User: Which surface of the NAD(P)H-hydrate epimerase from Eubacteriales does this minibinder cover?

Target: MLKFVTCGQMKILERRANQAGLSYYQMMENAGTAAAEIICEKMPSSLAGMKVLLFCGKGNNGGDGFVVARKLMEQGAAITLALVDGRPVTKDAVTNFDLVKQKSQIIDMTKTDMPFVDVNGRQDLMVDAIYGTGFHGQLNCRAIRAASFINQFKGKIQIASLDIPSGLGGDAVRKSQVDLNAVRADYTITFHNKKPIHLQRFAKEYCGELFIVDIGIDEETLW

Starting binder: SRRTERIKRRIRRLRRRLRDGEDLSAREFNDVFGAIQTTEDDDLTEELVRLLAQFQDQALARR

Structure prediction before any mutation:
Amino acid sequence: MLKFVTCGQMKILERRANQAGLSYYQMMENAGTAAAEIICEKMPSSLAGMKVLLFCGKGNNGGDGFVVARKLMEQGAAITLALVDGRPVTKDAVTNFDLVKQKSQIIDMTKTDMPFVDVNGRQDLMVDAIYGTGFHGQLNCRAIRAASFINQFKGKIQIASLDIPSGLGGDAVRKSQVDLNAVRADYTITFHNKKPIHLQRFAKEYCGELFIVDIGIDEETLW
Amino acid sequence: SRRTERIKRRIRRLRRRLRDGEDLSAREFNDVFGAIQTTEDDDLTEELVRLLAQFQDQALARR
């Protein structure tokens, strides 16, 4: 039906889906489950014993990241969570963080000047779950540190972004609107539909290969 | 080019239709989206995406 949705339109569709019985909690579960499936397909071998570093924001993109973490953990991955802006603050993100925190190494970037000293060994995968459709403007200092750390490993470690590479506004249509420090992913997994940023030629260097995953929203019924 | 000028004329028509409160049919929407997929000019792509987003906002607000 729709070929893309703006961030505002995505919010409206999510609200209508919730009102129709597909809860925000279930949409987050669906998002993280589908994203984890793509990640498993992209990895060169089984995840058993692999080290995964997830950078999670405090909002719902971080919540999707916690679901991904749980699903990869079920496949035997060793999980480290870098909380870029501290502990999650939205209901569903808190719930999903609580499900994984006891079995993950936690690095709270708000509580240390040396967040990456504790990363144990080479990571096999980095996941950018910092910001999604709610982001515009510029990365804060901690997000710049996270994005810069991720980008150092482009071409050396697989990098996946959830929804939108952090530093890109979902509605951005000009390169000048992108934070210079934005994450450069090998692939991006966006939920439900493309956003305007995903249509832009300049965005390819940040998004890499784009995957669009279903999270249960029936556009035909809800648009 | 001739292709570029056709796209520019389409943009001007879309702007007028949007100002007039007209909606796009599904076919018209898909035709414009097809132009986005094939246009190699970033400025034209940007404007077509912006216009389609505005038509989608207009349609969504009426429902």

Advisor: It covers a hydrophobic patch formed by the target's Phe4, Pro196 and Leu199. Target Gln9 and Trp223 lie toward one end, and Val173, Arg174 and Arg201 toward the other. The binder's third helix runs along this surface, helped by its second helix and the loop between them. All structures and outcomes here are computed predictions, not measurements.

User: Call the best design so far the template, and apply each step's mutations to it. Do Asp42→Trp and Thr45→Gln weaken the binder's predicted binding?

Advisor: Yes, they weaken it. In the third helix, Asp42 only grazes target Arg201, whereas tryptophan rests against target Phe202. Position 45 stays marginal. The new aromatic contact may not repay removing an acid near an arginine.

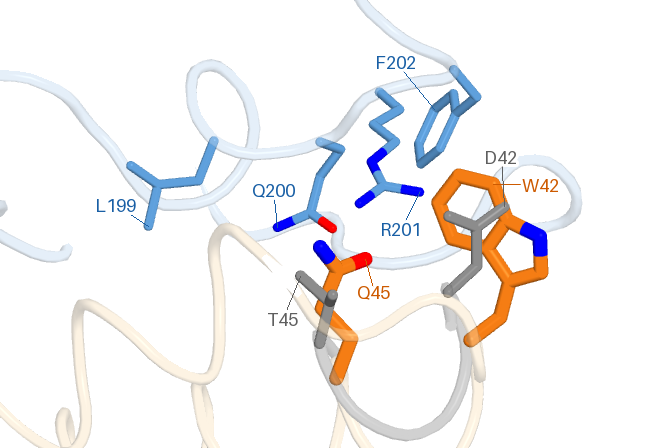
Asp42→Trp and Thr45→Gln near target Arg201 and Phe202, with old side chains gray, new ones orange and target residues blue. Throughout, dashed lines are the polar contacts of just the one model drawn; a bond that most other predictions lack is treated as absent in the text.

User: Are Ala26→Glu and Ala59→Phe predicted to improve on the template?

Advisor: Yes, and both enter the template. Neither alanine has a steady target contact, nor does Glu26, but Phe59 packs against target Trp223. Binder Leu60 gains a backbone hydrogen bond to target Arg16, though some neighboring packing is lost. The aromatic pairing plausibly helps, but it is not tested alone.

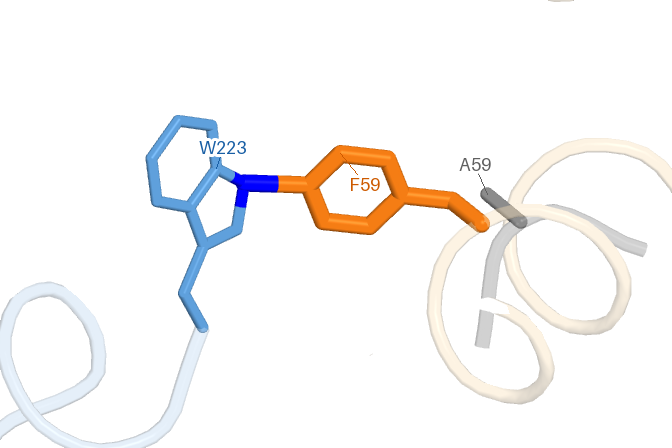
Ala59→Phe beside target Trp223.

User: With Phe33→Lys and Leu60→Gln, do we lose predicted affinity?

Advisor: Yes, it falls sharply, and no reliable pose emerges. Phe33, in the second helix, normally packs against target Lys3, Phe4 and Leu199, and Leu60 against target Gln9 and Trp223. Polar replacements probably suit these largely greasy contacts poorly.

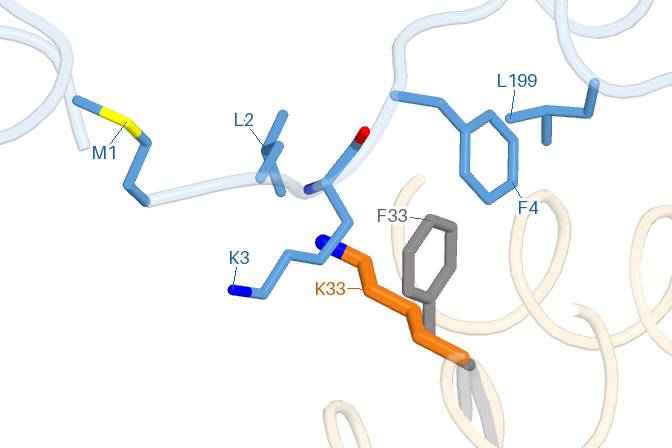
Phe33→Lys, overlaid on the template's pose, near target Lys3, Phe4 and Leu199.

User: Would Glu46→Leu and Arg63→Lys be worth keeping?

Advisor: No, predicted binding declines steeply. Leu46 still packs on target Val173 and Arg174 but cannot form glutamate's salt bridge to that arginine. At the binder's tip, Lys63 still touches target Trp223 but loses arginine's hydrogen bond to its backbone. Either loss could contribute.

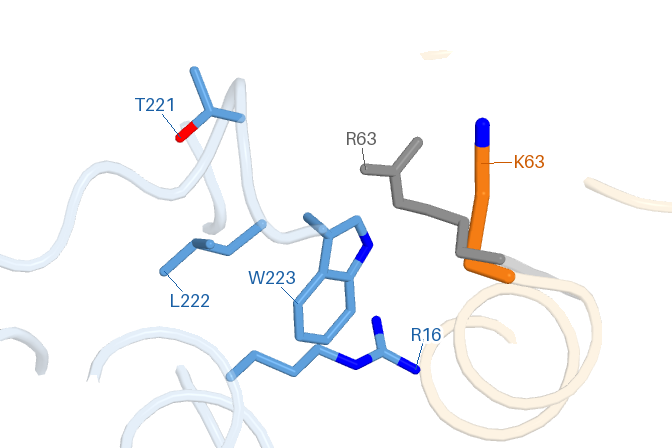
Arg63→Lys near target Arg16 and Trp223.

User: Do Asn30→Trp and Glu46→Tyr make the binder less effective?

Advisor: Yes, far less in the prediction, which finds no dependable placement. Asn30 only brushes target Lys3, while Glu46 pairs with target Arg174. Large rings may be hard to accommodate at one or both sites.

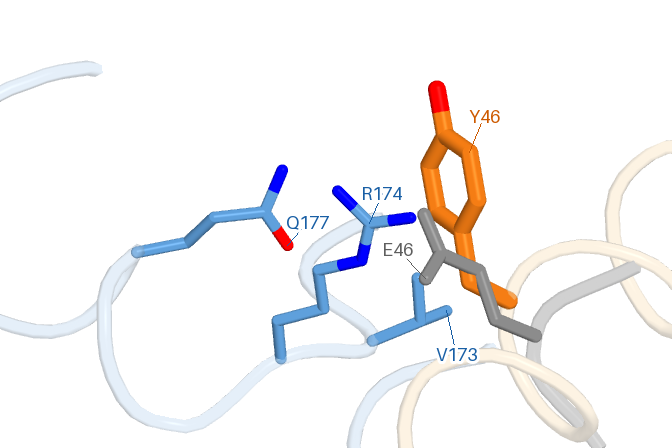
Glu46→Tyr near target Val173 and Arg174.

User: Are Thr39→Glu and Ala53→Tyr an improvement?

Advisor: No, they are a large predicted step backward, with an uncertain pose. In the template, loop residue Thr39 makes a backbone hydrogen bond to target Arg201. Ala53 sits against target Phe4 and makes a backbone hydrogen bond to target Gln9. Tyrosine may be too bulky for that close approach.

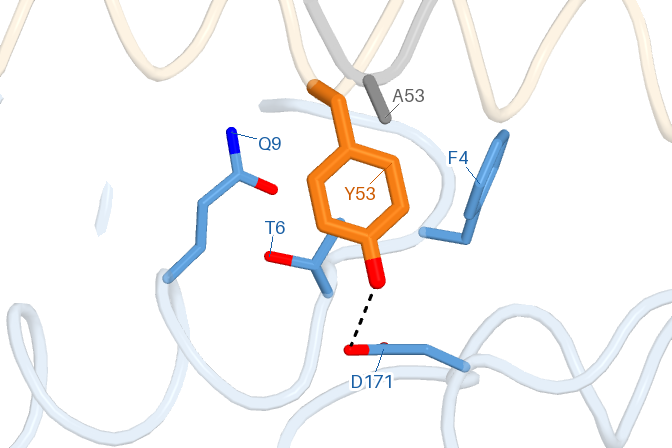
Ala53→Tyr near target Phe4, Thr6 and Gln9.

User: If we make Phe33→Ile and Glu46→Asp, does affinity drop?

Advisor: Yes, modelled affinity drops greatly. Asp46 keeps the salt bridge to target Arg174, but Ile33 gives up the ring's packing and merely skims target Leu199. Binder Glu26 and Phe29 gain contacts with target Lys3 and Phe4 respectively, while Leu60 loses its hydrogen bond. This suggests that hydrophobicity alone is not enough at position 33.

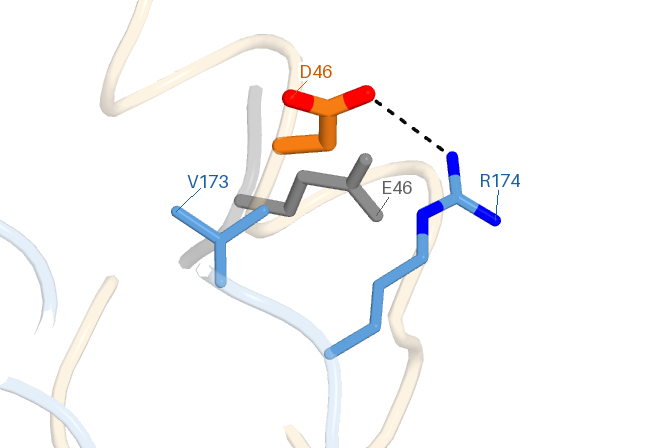
Glu46→Asp beside target Val173 and Arg174.

User: Are Glu40→Arg and Leu60→Tyr worth adopting?

Advisor: No, predicted binding is much worse, and the binder has no convincing position. Glu40 lies against target Arg201, so the swap could bring repulsion. Tyrosine may also overfill Leu60's place by target Gln9 and Trp223.

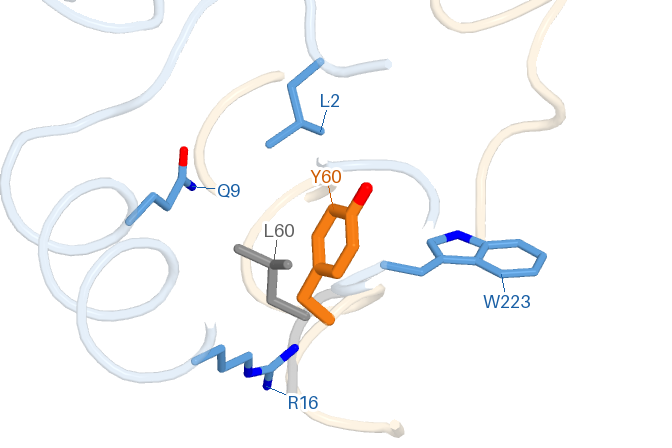
Leu60→Tyr, overlaid on the template's pose, near target Gln9, Arg16 and Trp223.

User: Do Glu46→Gln and Asp57→His impair binding?

Advisor: Yes, the predicted loss is large, and the pose is unresolved. Glutamine removes the charge that pairs with target Arg174. Histidine may not reproduce Asp57's hydrogen bond to target Gln9, since its shape and chemistry differ.

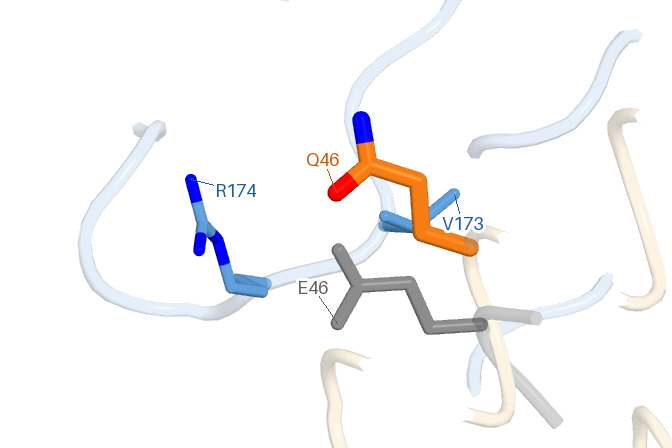
Glu46→Gln beside target Val173 and Arg174.

User: Do Asp42→Arg and Ala53→Leu beat the template?

Advisor: No, they are predicted to fall far behind, without a trustworthy pose. In the current template Asp42 forms a salt bridge with target Arg201, which arginine cannot do. Leucine may also crowd target Phe4, where alanine fits closely.

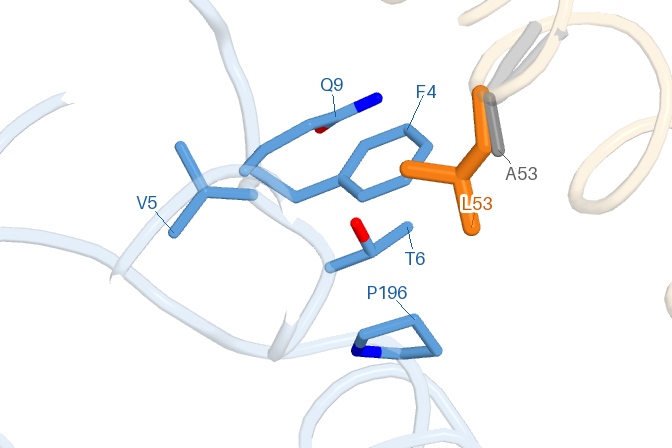
Ala53→Leu, overlaid on the template's pose, near target Phe4, Gln9 and Pro196.

User: Do Gln37→Glu and Glu46→Arg cost affinity?

Advisor: No, predicted affinity rises, and this becomes the template. Position 37 trades a glancing contact with target Leu199 for one with target Arg201. Arg46 keeps the packing on target Val173 and Arg174, and binder Val49 gains packing on Leu199. Yet Arg46 now faces a like charge, and both it and binder Asp43 lack the former salt bridges to Arg174. The contacts do not fully explain the gain, but those bridges appear dispensable, so charge alone is a poor explanation for the earlier losses involving position 46.

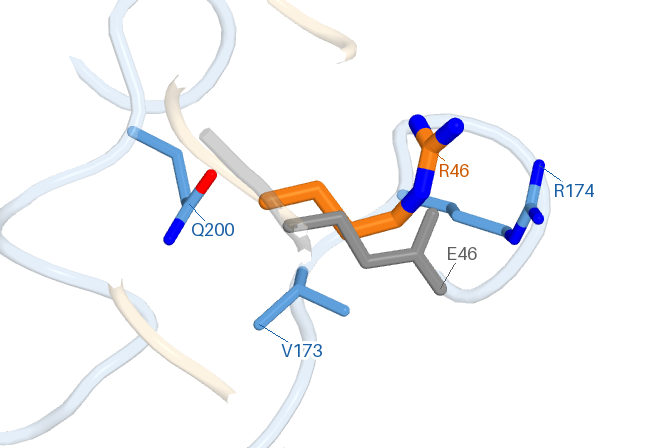
Glu46→Arg beside target Val173 and Arg174.

User: Would Thr39→Tyr and Asp57→His be worth keeping?

Advisor: No, predicted binding deteriorates badly, leaving no credible pose. The template's hydrogen bonds from Thr39 to target Arg201 and from Asp57 to target Gln9 are both at stake. His57 again accompanies a large loss, though never on its own.

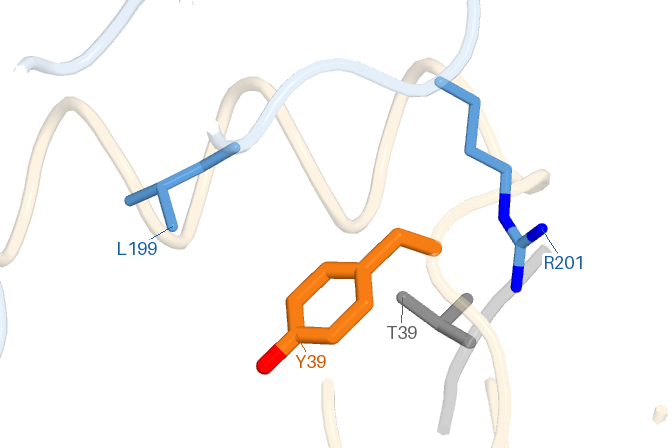
Thr39→Tyr, overlaid on the template's pose, near target Leu199 and Arg201.

User: Do Thr39→Val and Val49→Ile make binding less effective?

Advisor: Yes, the prediction is worse. Val39 preserves the backbone bond to target Arg201, which binder Asp42 now bridges as Glu40 loses its packing there. Ile49 keeps target Phe4 and Leu199 but loses Pro196, hinting that even one extra carbon disturbs the fit.

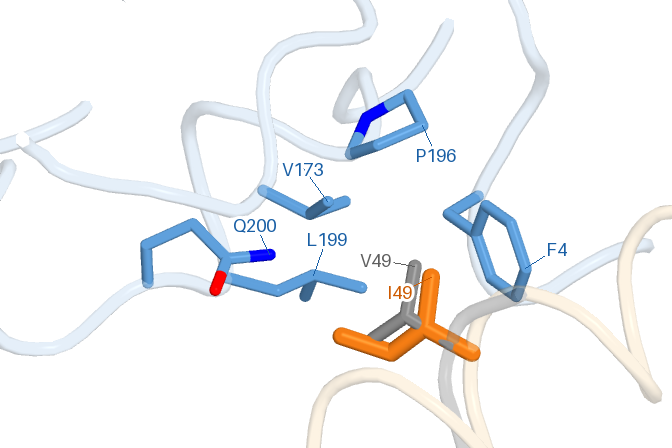
Val49→Ile among target Phe4, Pro196 and Leu199.

User: Are Arg46→Asn and Arg50→Lys an improvement?

Advisor: No, they are predicted to be roughly equal, so the template stays. Asn46 retains target Val173 but leaves Arg174, while Lys50 loses Val173 and remains near Arg174's positive charge. Binder Val49 also slips off target Leu199. Reduced repulsion may offset the reduced packing.

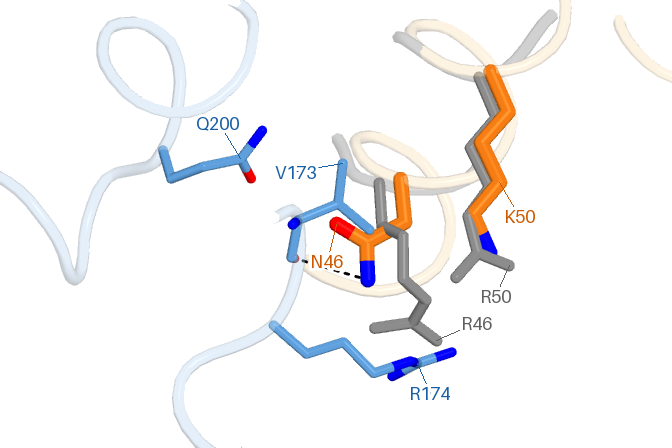
Arg46→Asn and Arg50→Lys near target Val173 and Arg174.

User: With Thr45→Arg and Arg50→Lys, do we lose affinity?

Advisor: No, we gain predicted affinity, and both are carried forward. Thr45 hardly reaches target Leu199 and Gln200, while Arg45 sits near the like charge of target Arg201. Binder Asp42 gains a salt bridge to Arg201, and Glu40 trades packing for a backbone hydrogen bond to it. Lys50 only grazes target Val173 and avoids Arg50's closeness to Arg174. These indirect changes may explain the gain, but neither mutation can be credited alone.

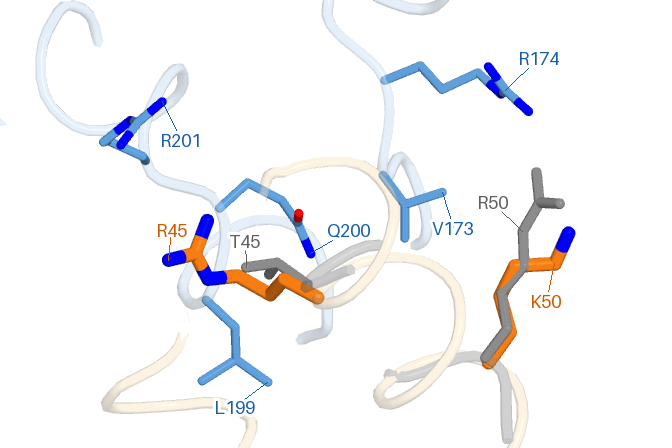
Thr45→Arg and Arg50→Lys near target Val173, Arg174 and Arg201.

User: Should we adopt Phe33→Val and Leu52→Pro?

Advisor: No, predicted binding declines severely, and no clear pose is found. Both original residues pack on target Phe4. Valine offers much less surface than phenylalanine, and proline probably disrupts the binder's main contact helix.

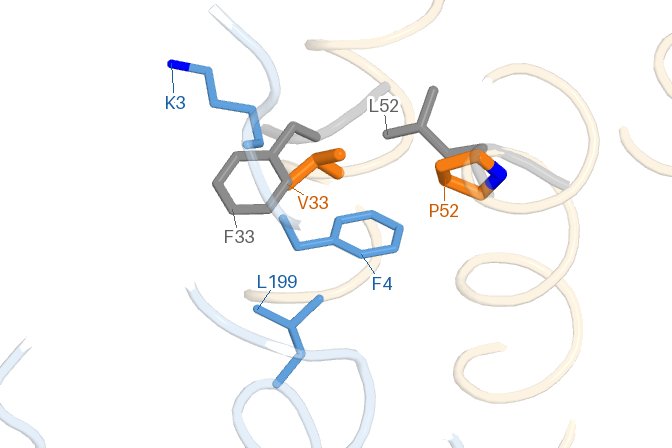
Phe33→Val and Leu52→Pro near target Lys3, Phe4 and Leu199.

User: Do Phe33→Tyr and Leu52→Trp weaken binding?

Advisor: Yes, greatly, according to the prediction. Tyr33 adds a hydrogen bond to target Lys194 but loses Leu199, and Trp52 reaches target Lys3 as well as Phe4. Meanwhile, binder Val49 loses target Pro196, and Ala53 loses Phe4. The larger rings seem to pry the helix away from the patch.

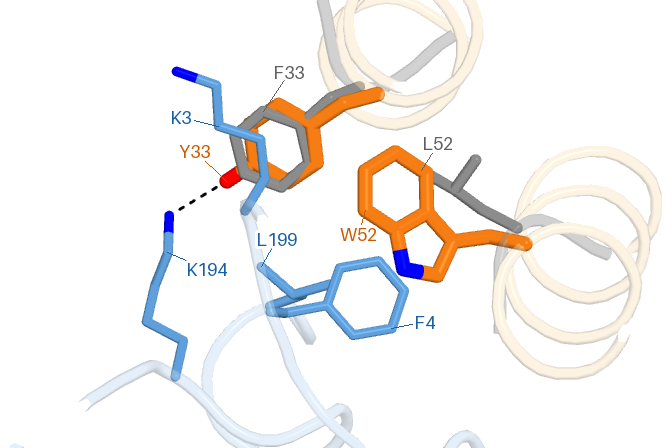
Phe33→Tyr and Leu52→Trp near target Lys3, Phe4, Lys194 and Leu199.

User: Do Asp42→Glu and Ala53→Tyr improve on the template?

Advisor: No, they are a major predicted setback. Glu42 keeps the salt bridge to target Arg201, and Tyr53 extends alanine's packing to target Thr6 and Pro196. Binder Arg45 gains a hydrogen bond to target Leu199's backbone, but Val49 loses both Pro196 and Leu199. Tyrosine appears to add contacts at its neighbor's expense.

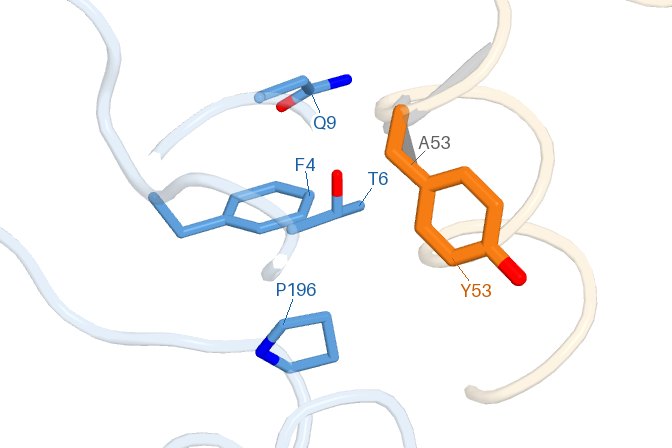
Ala53→Tyr among target Phe4, Thr6, Gln9 and Pro196.

User: Which design is best overall, and what does this target want?

Advisor: The best carries Ala26→Glu, Gln37→Glu, Thr45→Arg, Glu46→Arg, Arg50→Lys and Ala59→Phe. It is predicted to bind far better than the start, with a confidently modelled interface.

Final binder: SRRTERIKRRIRRLRRRLRDGEDLSEREFNDVFGAIETTEDDDLRRELVKLLAQFQDQFLARR

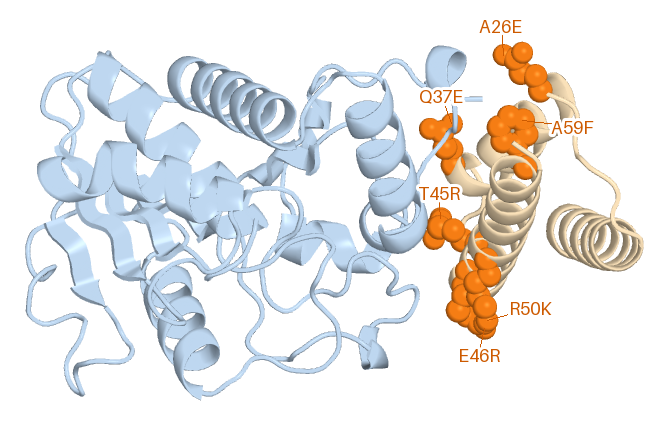
The final complex, with the target pale blue, the binder pale orange and side chains changed from the start as orange spheres.

The predictions favor a closely fitted hydrophobic core over target Phe4, Pro196 and Leu199: phenylalanine at binder position 33, valine at 49, leucine at 52 and a small alanine at 53. Toward one end, they favor binder Gln56 and Asp57 hydrogen bonding to target Gln9, with Phe59, Leu60 and Arg63 packed on target Trp223. Toward the other, they favor an acid at 42 and a backbone hydrogen bond from the loop to target Arg201. Arginines at 45 and 46 are accepted despite nearby positive charges.

They disfavor replacing Phe33 or Leu60, enlarging positions 49, 52 or 53, putting proline in the contact helix, and removing the acids at 40, 42 or 57. Because mutations come in pairs, each individual preference remains an inference.